# A minibinder on a leucine-rich repeat surface

The surface this binder covers is made almost entirely of loops, where aromatic, small polar and charged side chains lie close together. It belongs to a leucine-rich repeat domain-containing protein from Bacillota, and the binder is a helical miniprotein of 94 residues. Nothing here is measured: all structures and binding effects are computational predictions.

Target sequence: MYEHGGLTELIIPANITAIGEKAFVDQHITNVTLPETLTTLGTYIFMGCPYLSRARVECATVPGFCFVSTPLRSLTLSHNVTKVCAHMINYTPIQEITYEGTLAEWAAVTKESNWDGNSSTAPGNMHKVICLDGYMQYDTETHEWTEVRE

Starting binder: DLLRELLEDRDPEIREGARRLLEETGYTPEELVEAVRLHRRLMEAYNRGDRREARRIIRRIESRFSEEKLRKLGENLPFMGEIYDHVKKYLARQ

Predicted complex (target, then binder):
Amino acid sequence: MYEHGGLTELIIPANITAIGEKAFVDQHITNVTLPETLTTLGTYIFMGCPYLSRARVECATVPGFCFVSTPLRSLTLSHNVTKVCAHMINYTPIQEITYEGTLAEWAAVTKESNWDGNSSTAPGNMHKVICLDGYMQYDTETHEWTEVRE
Amino acid sequence: DLLRELLEDRDPEIREGARRLLEETGYTPEELVEAVRLHRRLMEAYNRGDRREARRIIRRIESRFSEEKLRKLGENLPFMGEIYDHVKKYLARQ
């Protein structure tokens, strides 16, 4: 087996407005930015990318199953994000998401069921959303997100 | 209690899928719980890079569940079809 030792960023050109279902499954990329120009996104876009550890989303939606089964450890959501879809981060080691807005703005983001990577078929470790003025914390016993202002 | 978690999951797709498997496809509660637990263990091994353990779990899944039962599982529960097929292909590439 050849060990991966370098960075391989996927560059999505600014004129691209759509990415289809499973478009980059199993790609050997290490990081990606979904640019704000994307308006039509399929599911499972980066499923199984074995080295994808870092992602940034600048478009309005993080689509369903987007990063499933990747070694994702860093996810940054710009203030443009208004929706996070179901199962977007399941089977990843991610523990925290960074949102580049306030807690009030995060509260307005639409969240589909199991957006946070926790489900009975695919449990996860994600328990914190870091915002500009504090963070959200997940309680595994109540299954509730609570606000902590800083 | 995984069976309870499946039937009471926050995601209606998981709840409805579990119900259909028990009521319409001949899965017993014990078979459903075993299938989901084996899949969870498979994905844990896969995500940590433990290829030998992942292959072992795939063999166990295939010895315990017919192709038809595995197809019905994947049709009714998120992750049980698409992710399983992906992991099998990944492990075969080596």

Each mutant is made from the baseline, the best design so far, and compared with it. Mutations are always in the binder.

## Helix 6 and the target's Tyr44

What happens when Ile83 goes to Glu and His86 to Tyr, both in helix 6? The pair is predicted to improve binding. Ile83 lies against the target's Met47 and Val68, whereas Glu83 rests on its Tyr44 and hydrogen bonds to it. Tyr86 keeps the histidine's hydrogen bond to target Asp26 and spreads its larger ring over Val25, Met47 and Gly48. Either change could supply the gain, and both enter the baseline.

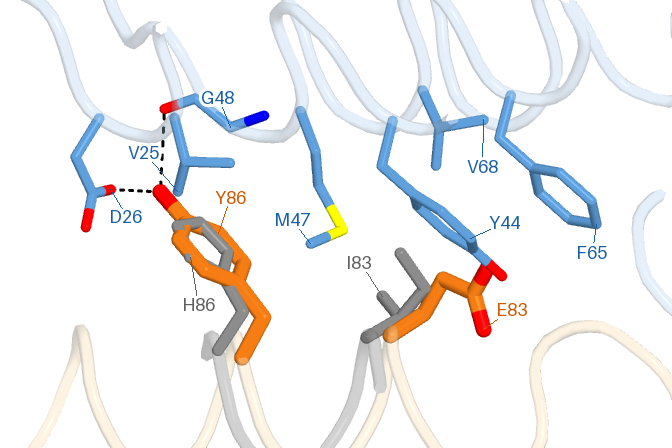
Ile83 to Glu and His86 to Tyr, with old side chains in gray, new ones in orange and target residues, including Asp26, Tyr44 and Met47, in blue. Only one of the repeated predictions is pictured each time, with dashes for its possible hydrogen bonds; the text goes by what most predictions agree on, which may be fewer bonds.

What does shortening Glu83 to Asp do? It is predicted to impair binding. The contact with target Tyr44 disappears, and Asp83 only grazes Tyr91. Since the charge is unchanged, glutamate's extra methylene probably matters for placing the carboxylate. Glu83 stays.

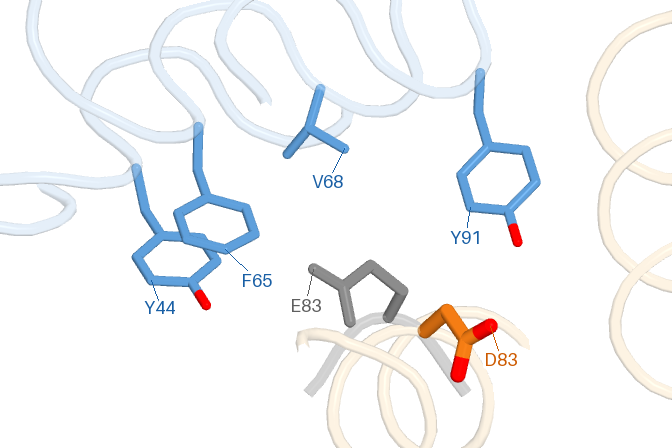
Glu83 to Asp, with target Tyr44, Val68 and Tyr91.

## Helices 1 and 3

How does Asn47 to Ala, in helix 3, fare? This mutation is predicted to be advantageous and joins the baseline. Asn47 hydrogen bonds to the backbone of target Tyr91, while the alanine sits against Ser69 and Thr70. Elsewhere, binder Leu2 reaches target Ser120, and binder Asp9 and Arg10 gain hydrogen bonds to Asn114, although binder Arg40 and Leu77 lose their hold around Ser120 and Thr121. A small side chain may let the whole binder settle differently, outweighing the lost bonds.

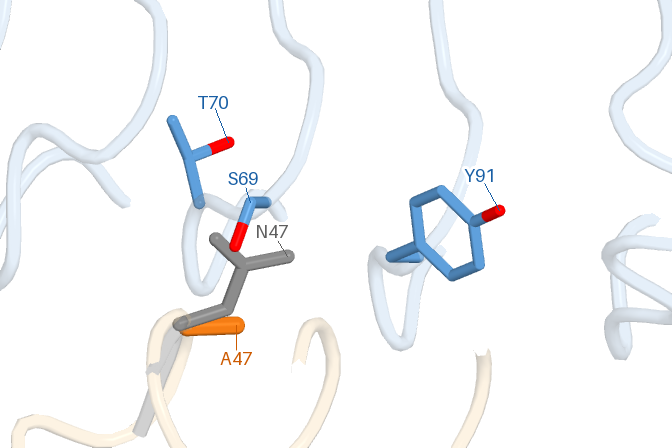
Asn47 to Ala, with the old binder laid onto the new pose near target Ser69, Thr70 and Tyr91.

What follows from Ile14 to Ser in helix 2, Arg40 to Lys in helix 3 and Glu83 to Met? Together they are predicted to be severely damaging. Ser14 loses most of isoleucine's packing on target Thr121. Lys40 stays on Pro123 but leaves Tyr91 for Ser120 and Thr121. Met83 gives up the Tyr44 hydrogen bond and lies on Met47 and Val68, as the original isoleucine does. No single mutation can be blamed, and none is kept.

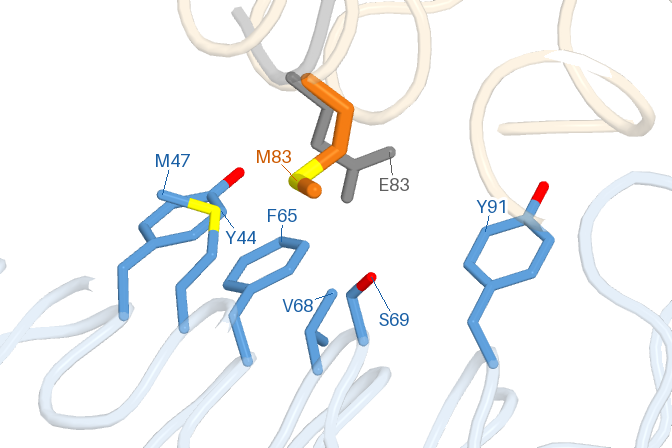
Glu83 to Met, with target Tyr44, Met47 and Val68.

What about Leu6 to Asn, alone, in helix 1? Binding is predicted to be greatly impaired. Leu6 rests on target Ser120, but the mutant has no reliable binding pose, so its contacts cannot be read. Leucine may provide nonpolar cover for this loop, or support its own helix, in a way asparagine cannot. The baseline keeps Leu6.

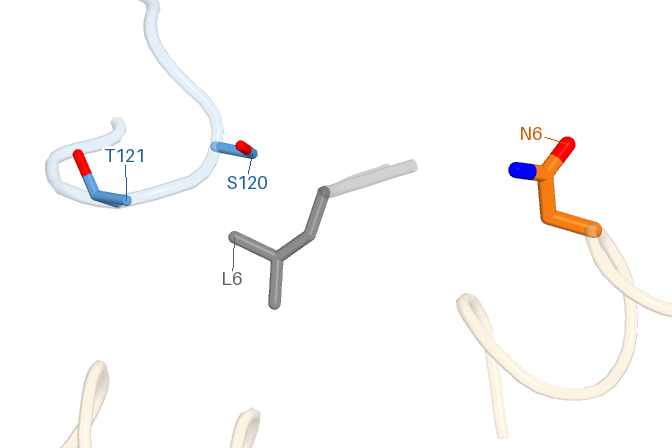
Leu6 to Asn, laid onto the baseline's pose beside target Ser120 and Thr121.

## The loop after helix 1 and the helices

What is the effect of Asp11 to Thr in the loop after helix 1, Tyr46 to Gly in helix 3 and Tyr86 to Lys? The combination is predicted to be highly damaging and is dropped. Thr11 loses aspartate's hydrogen bond to target His87. Both tyrosines hydrogen bond to target Asp26, and neither replacement does. Gly46 has no side chain to cover Gly48, and Lys86 trades packing on Val25 and Met47 for a salt bridge with Glu21, close to the like charge of Lys22. The new ion pair apparently cannot offset these combined losses.

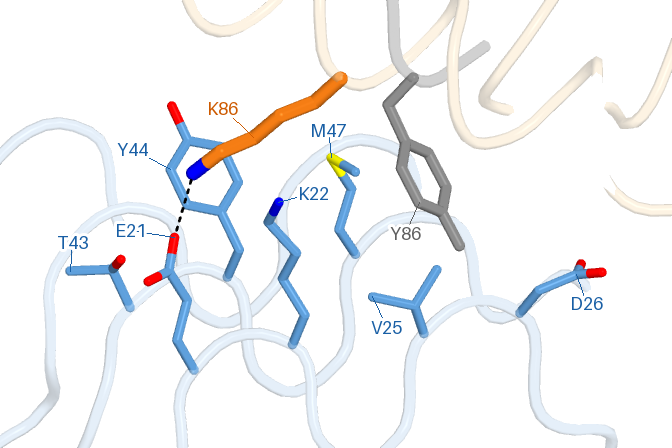
Tyr86 to Lys, with target Glu21, Lys22, Val25, Asp26 and Met47.

How do Asp9 to Ser and Asp11 to Glu, in that same loop, fare alongside Arg40 to Ala? They are predicted to impair binding sharply. Ser9 loses aspartate's hydrogen bonds to target Asn114 and Ser120. Glu11 keeps the bond to His87 and also bonds to Asn114. Ala40 is too short to maintain arginine's packing on Tyr91 and Pro123. The truncations are the likelier causes, though neither is isolated, and the baseline stands.

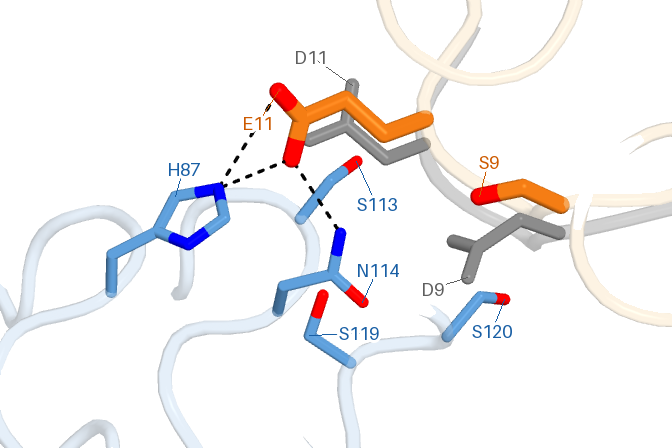
Asp9 to Ser and Asp11 to Glu, with target His87, Asn114 and Ser120.

What comes of Leu6 to Ala, Asp9 to Asn and Tyr46 to Phe? This mutant is predicted to bind much more weakly and is discarded. Ala6 no longer covers target Ser120. Asn9 hydrogen bonds to the backbone of Ser119 and Ser120 but lets go of Asn114. Phe46 still lies on Gly48, yet lacks the hydroxyl that bonds to Asp26. Each change looks modest, but each removes an interaction, and their costs may add up.

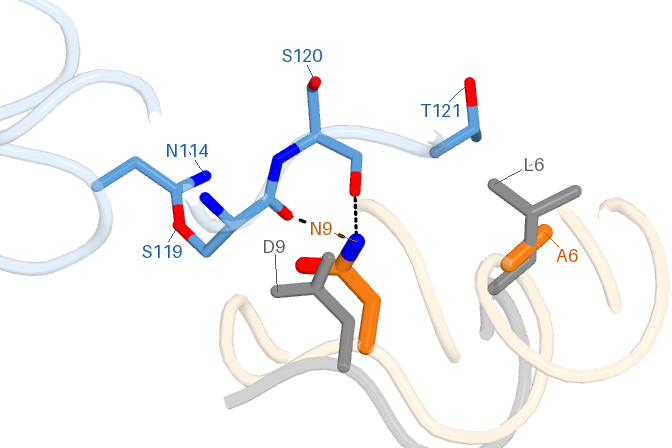
Leu6 to Ala and Asp9 to Asn, with target Asn114, Ser119, Ser120 and Thr121.

## Helix 6 along the target's Lys22 and Asp26

What results from Glu34 to Ser in helix 3, Phe65 to Leu in a binder loop and Tyr90 to Phe in helix 6? The set is predicted to be advantageous, and all three are carried forward. Binder positions 34 and 65 make no lasting contact with the target before or after, and Phe90 rests on target Asp26 just as the tyrosine does. The contacts do not explain the gain.

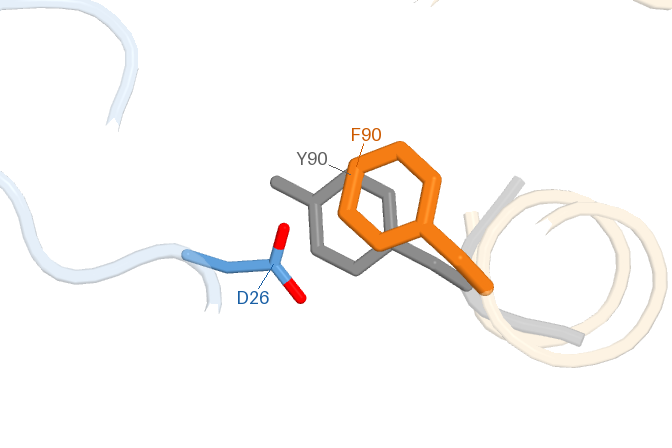
Tyr90 to Phe, beside target Asp26.

What do Leu6 to Arg, Ala47 to Ile and Glu82 to Ala in helix 6 do together? They are predicted to be very damaging, and no dependable pose emerges. In the baseline, Leu6 covers target Ser120, Ala47 touches Ser69, and Glu82 lies on Tyr44 and forms a salt bridge with Lys22. Burying a charge at 6, crowding at 47 and losing the ion pair at 82 are all possible causes. None of the mutations is retained.

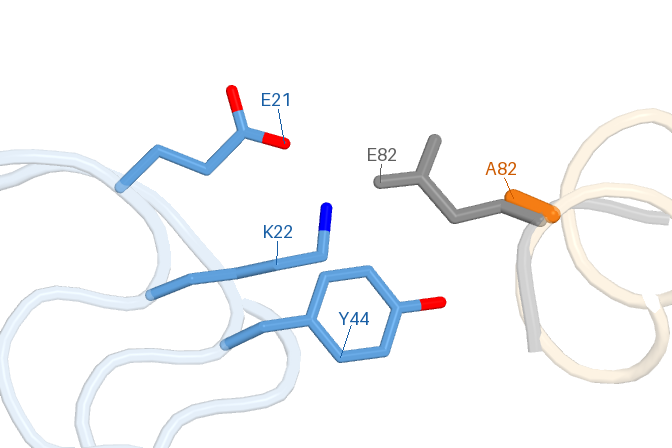
Glu82 to Ala, laid onto the baseline's pose near target Glu21, Lys22 and Tyr44.

How does the binder respond to Arg40 to Ser, Glu83 to Asp and Phe90 to Leu? Predicted binding falls steeply, so the baseline remains. Ser40 hydrogen bonds to the backbone of target Thr121 but abandons Tyr91 and Pro123. Asp83 does hydrogen bond to Tyr44 this time, though without glutamate's packing, and Leu90 still touches Asp26. The binder's loop at Asp9 to Asp11 also rearranges its bonds to Asn114 and loses His87. Asp83 is unfavorable alone, so it plausibly contributes.

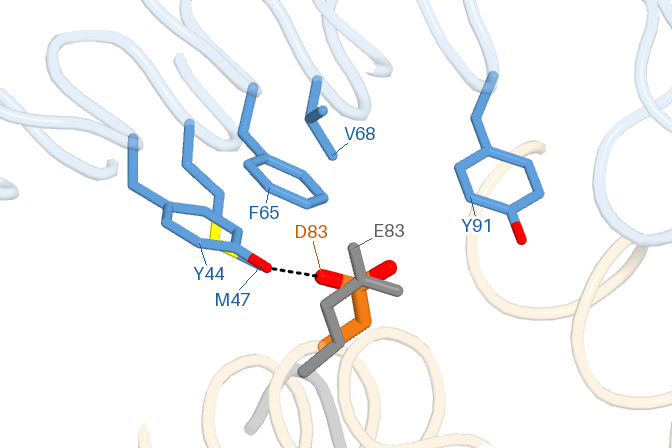
Glu83 to Asp, with target Tyr44, Met47 and Tyr91.

What does Phe90 to Asn do by itself? It is predicted to impair binding severely and is not kept. The small amide hardly reaches target Asp26, where the ring lies against it, and binder Tyr46 slips off target Met47 and Ser69. This suggests that position 90 needs enough bulk to cover its partner.

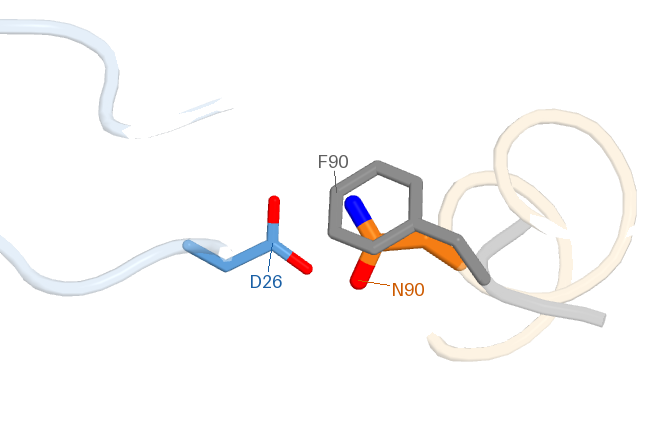
Phe90 to Asn, beside target Asp26.

And Phe90 to Arg, with Glu5 to Asp in helix 1? The pair is predicted to be damaging, though less so than Asn90. Either acid at position 5 only brushes target Ser120. Arg90 stays against Asp26 and adds a salt bridge, but binder Tyr46 again loses Met47 and Ser69. An exposed ion pair may be worth less than a ring here, although Asp5, a poorer helix former, could share the cost. Both mutations are left behind.

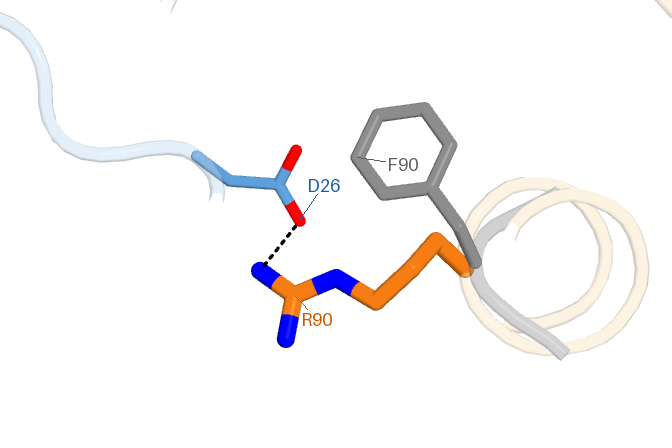
Phe90 to Arg, beside target Asp26.

## The two ends of the interface

What happens with Leu6 to Glu? The mutation is predicted to impair binding. Leucine's packing on target Ser120 gives way to a hydrogen bond from the backbone of Glu6 to Thr121. Binder Leu2 leaves Ser120, and binder Asp9 shifts from its bonds with Asn114 and Ser120 toward the Thr121 backbone. As with asparagine, a polar side chain seems a poor substitute, and Leu6 stays.

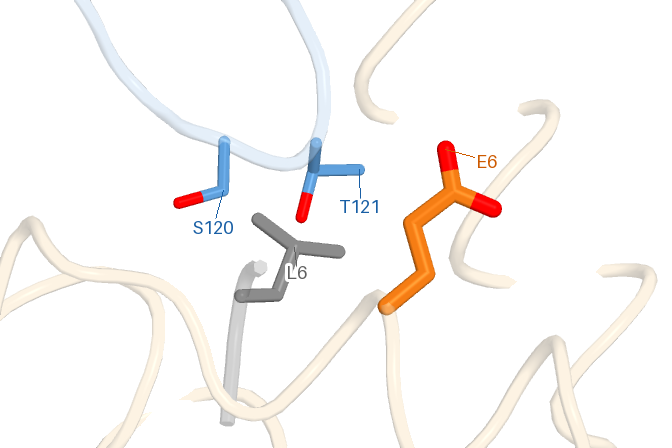
Leu6 to Glu, with the old binder laid onto the new pose near target Ser120 and Thr121.

What is the outcome of Asp11 to Thr, Glu82 to Trp and Tyr86 to Val? The mutant is predicted to be far weaker and is set aside. Thr11 again loses the hydrogen bond to target His87. Trp82 lies across Lys22, Tyr44 and Met47 but cannot form glutamate's salt bridge. Val86 just skims Val25, giving up tyrosine's broad packing and its bond to Asp26. Added aromatic surface at 82 apparently does not repay these losses.

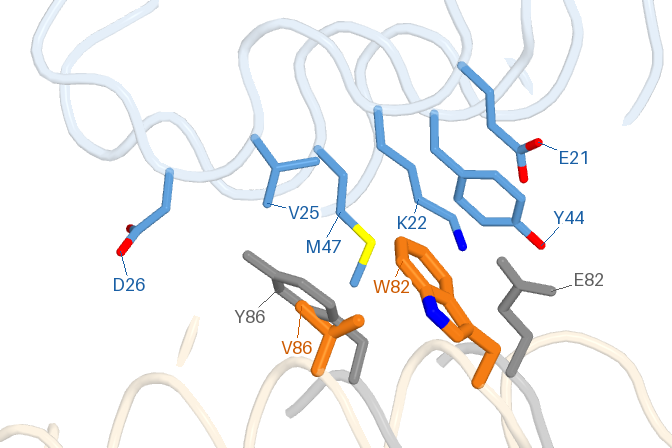
Glu82 to Trp and Tyr86 to Val, with target Lys22, Val25, Asp26, Tyr44 and Met47.

## What this surface asks of a binder

The best design carries Glu34 to Ser, Asn47 to Ala, Phe65 to Leu, Ile83 to Glu, His86 to Tyr and Tyr90 to Phe. It is predicted to bind far better than the start, with a confidently modelled interface.

Final binder: DLLRELLEDRDPEIREGARRLLEETGYTPEELVSAVRLHRRLMEAYARGDRREARRIIRRIESRLSEEKLRKLGENLPFMGEEYDYVKKFLARQ

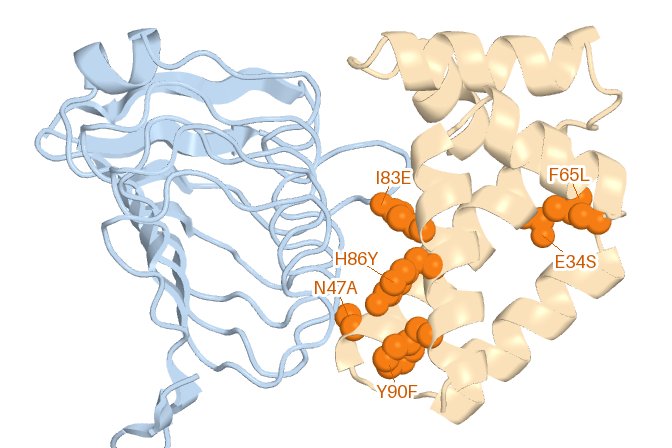
The final complex, with the target in pale blue, the binder in pale orange and side chains that differ from the start as orange spheres.

Around the target's Asp26, the predictions favor aromatic side chains: binder Tyr46 and Tyr86, which both pack and hydrogen bond, and Phe90, which packs. They favor a full-length glutamate at binder position 83 for target Tyr44, and a small alanine at 47 beside target Ser69. At the other end, they favor nonpolar Leu6 on target Ser120.

Evidence from combined mutations, which is less direct, supports keeping binder Asp9 for target Asn114 and Ser120, an acid at 11 for His87, Arg40 for Tyr91 and Pro123, and Glu82 for Lys22. The predictions argue against polar residues at binder position 6, a shortened acid at 83, and giving up the rings near Asp26, even in exchange for a salt bridge.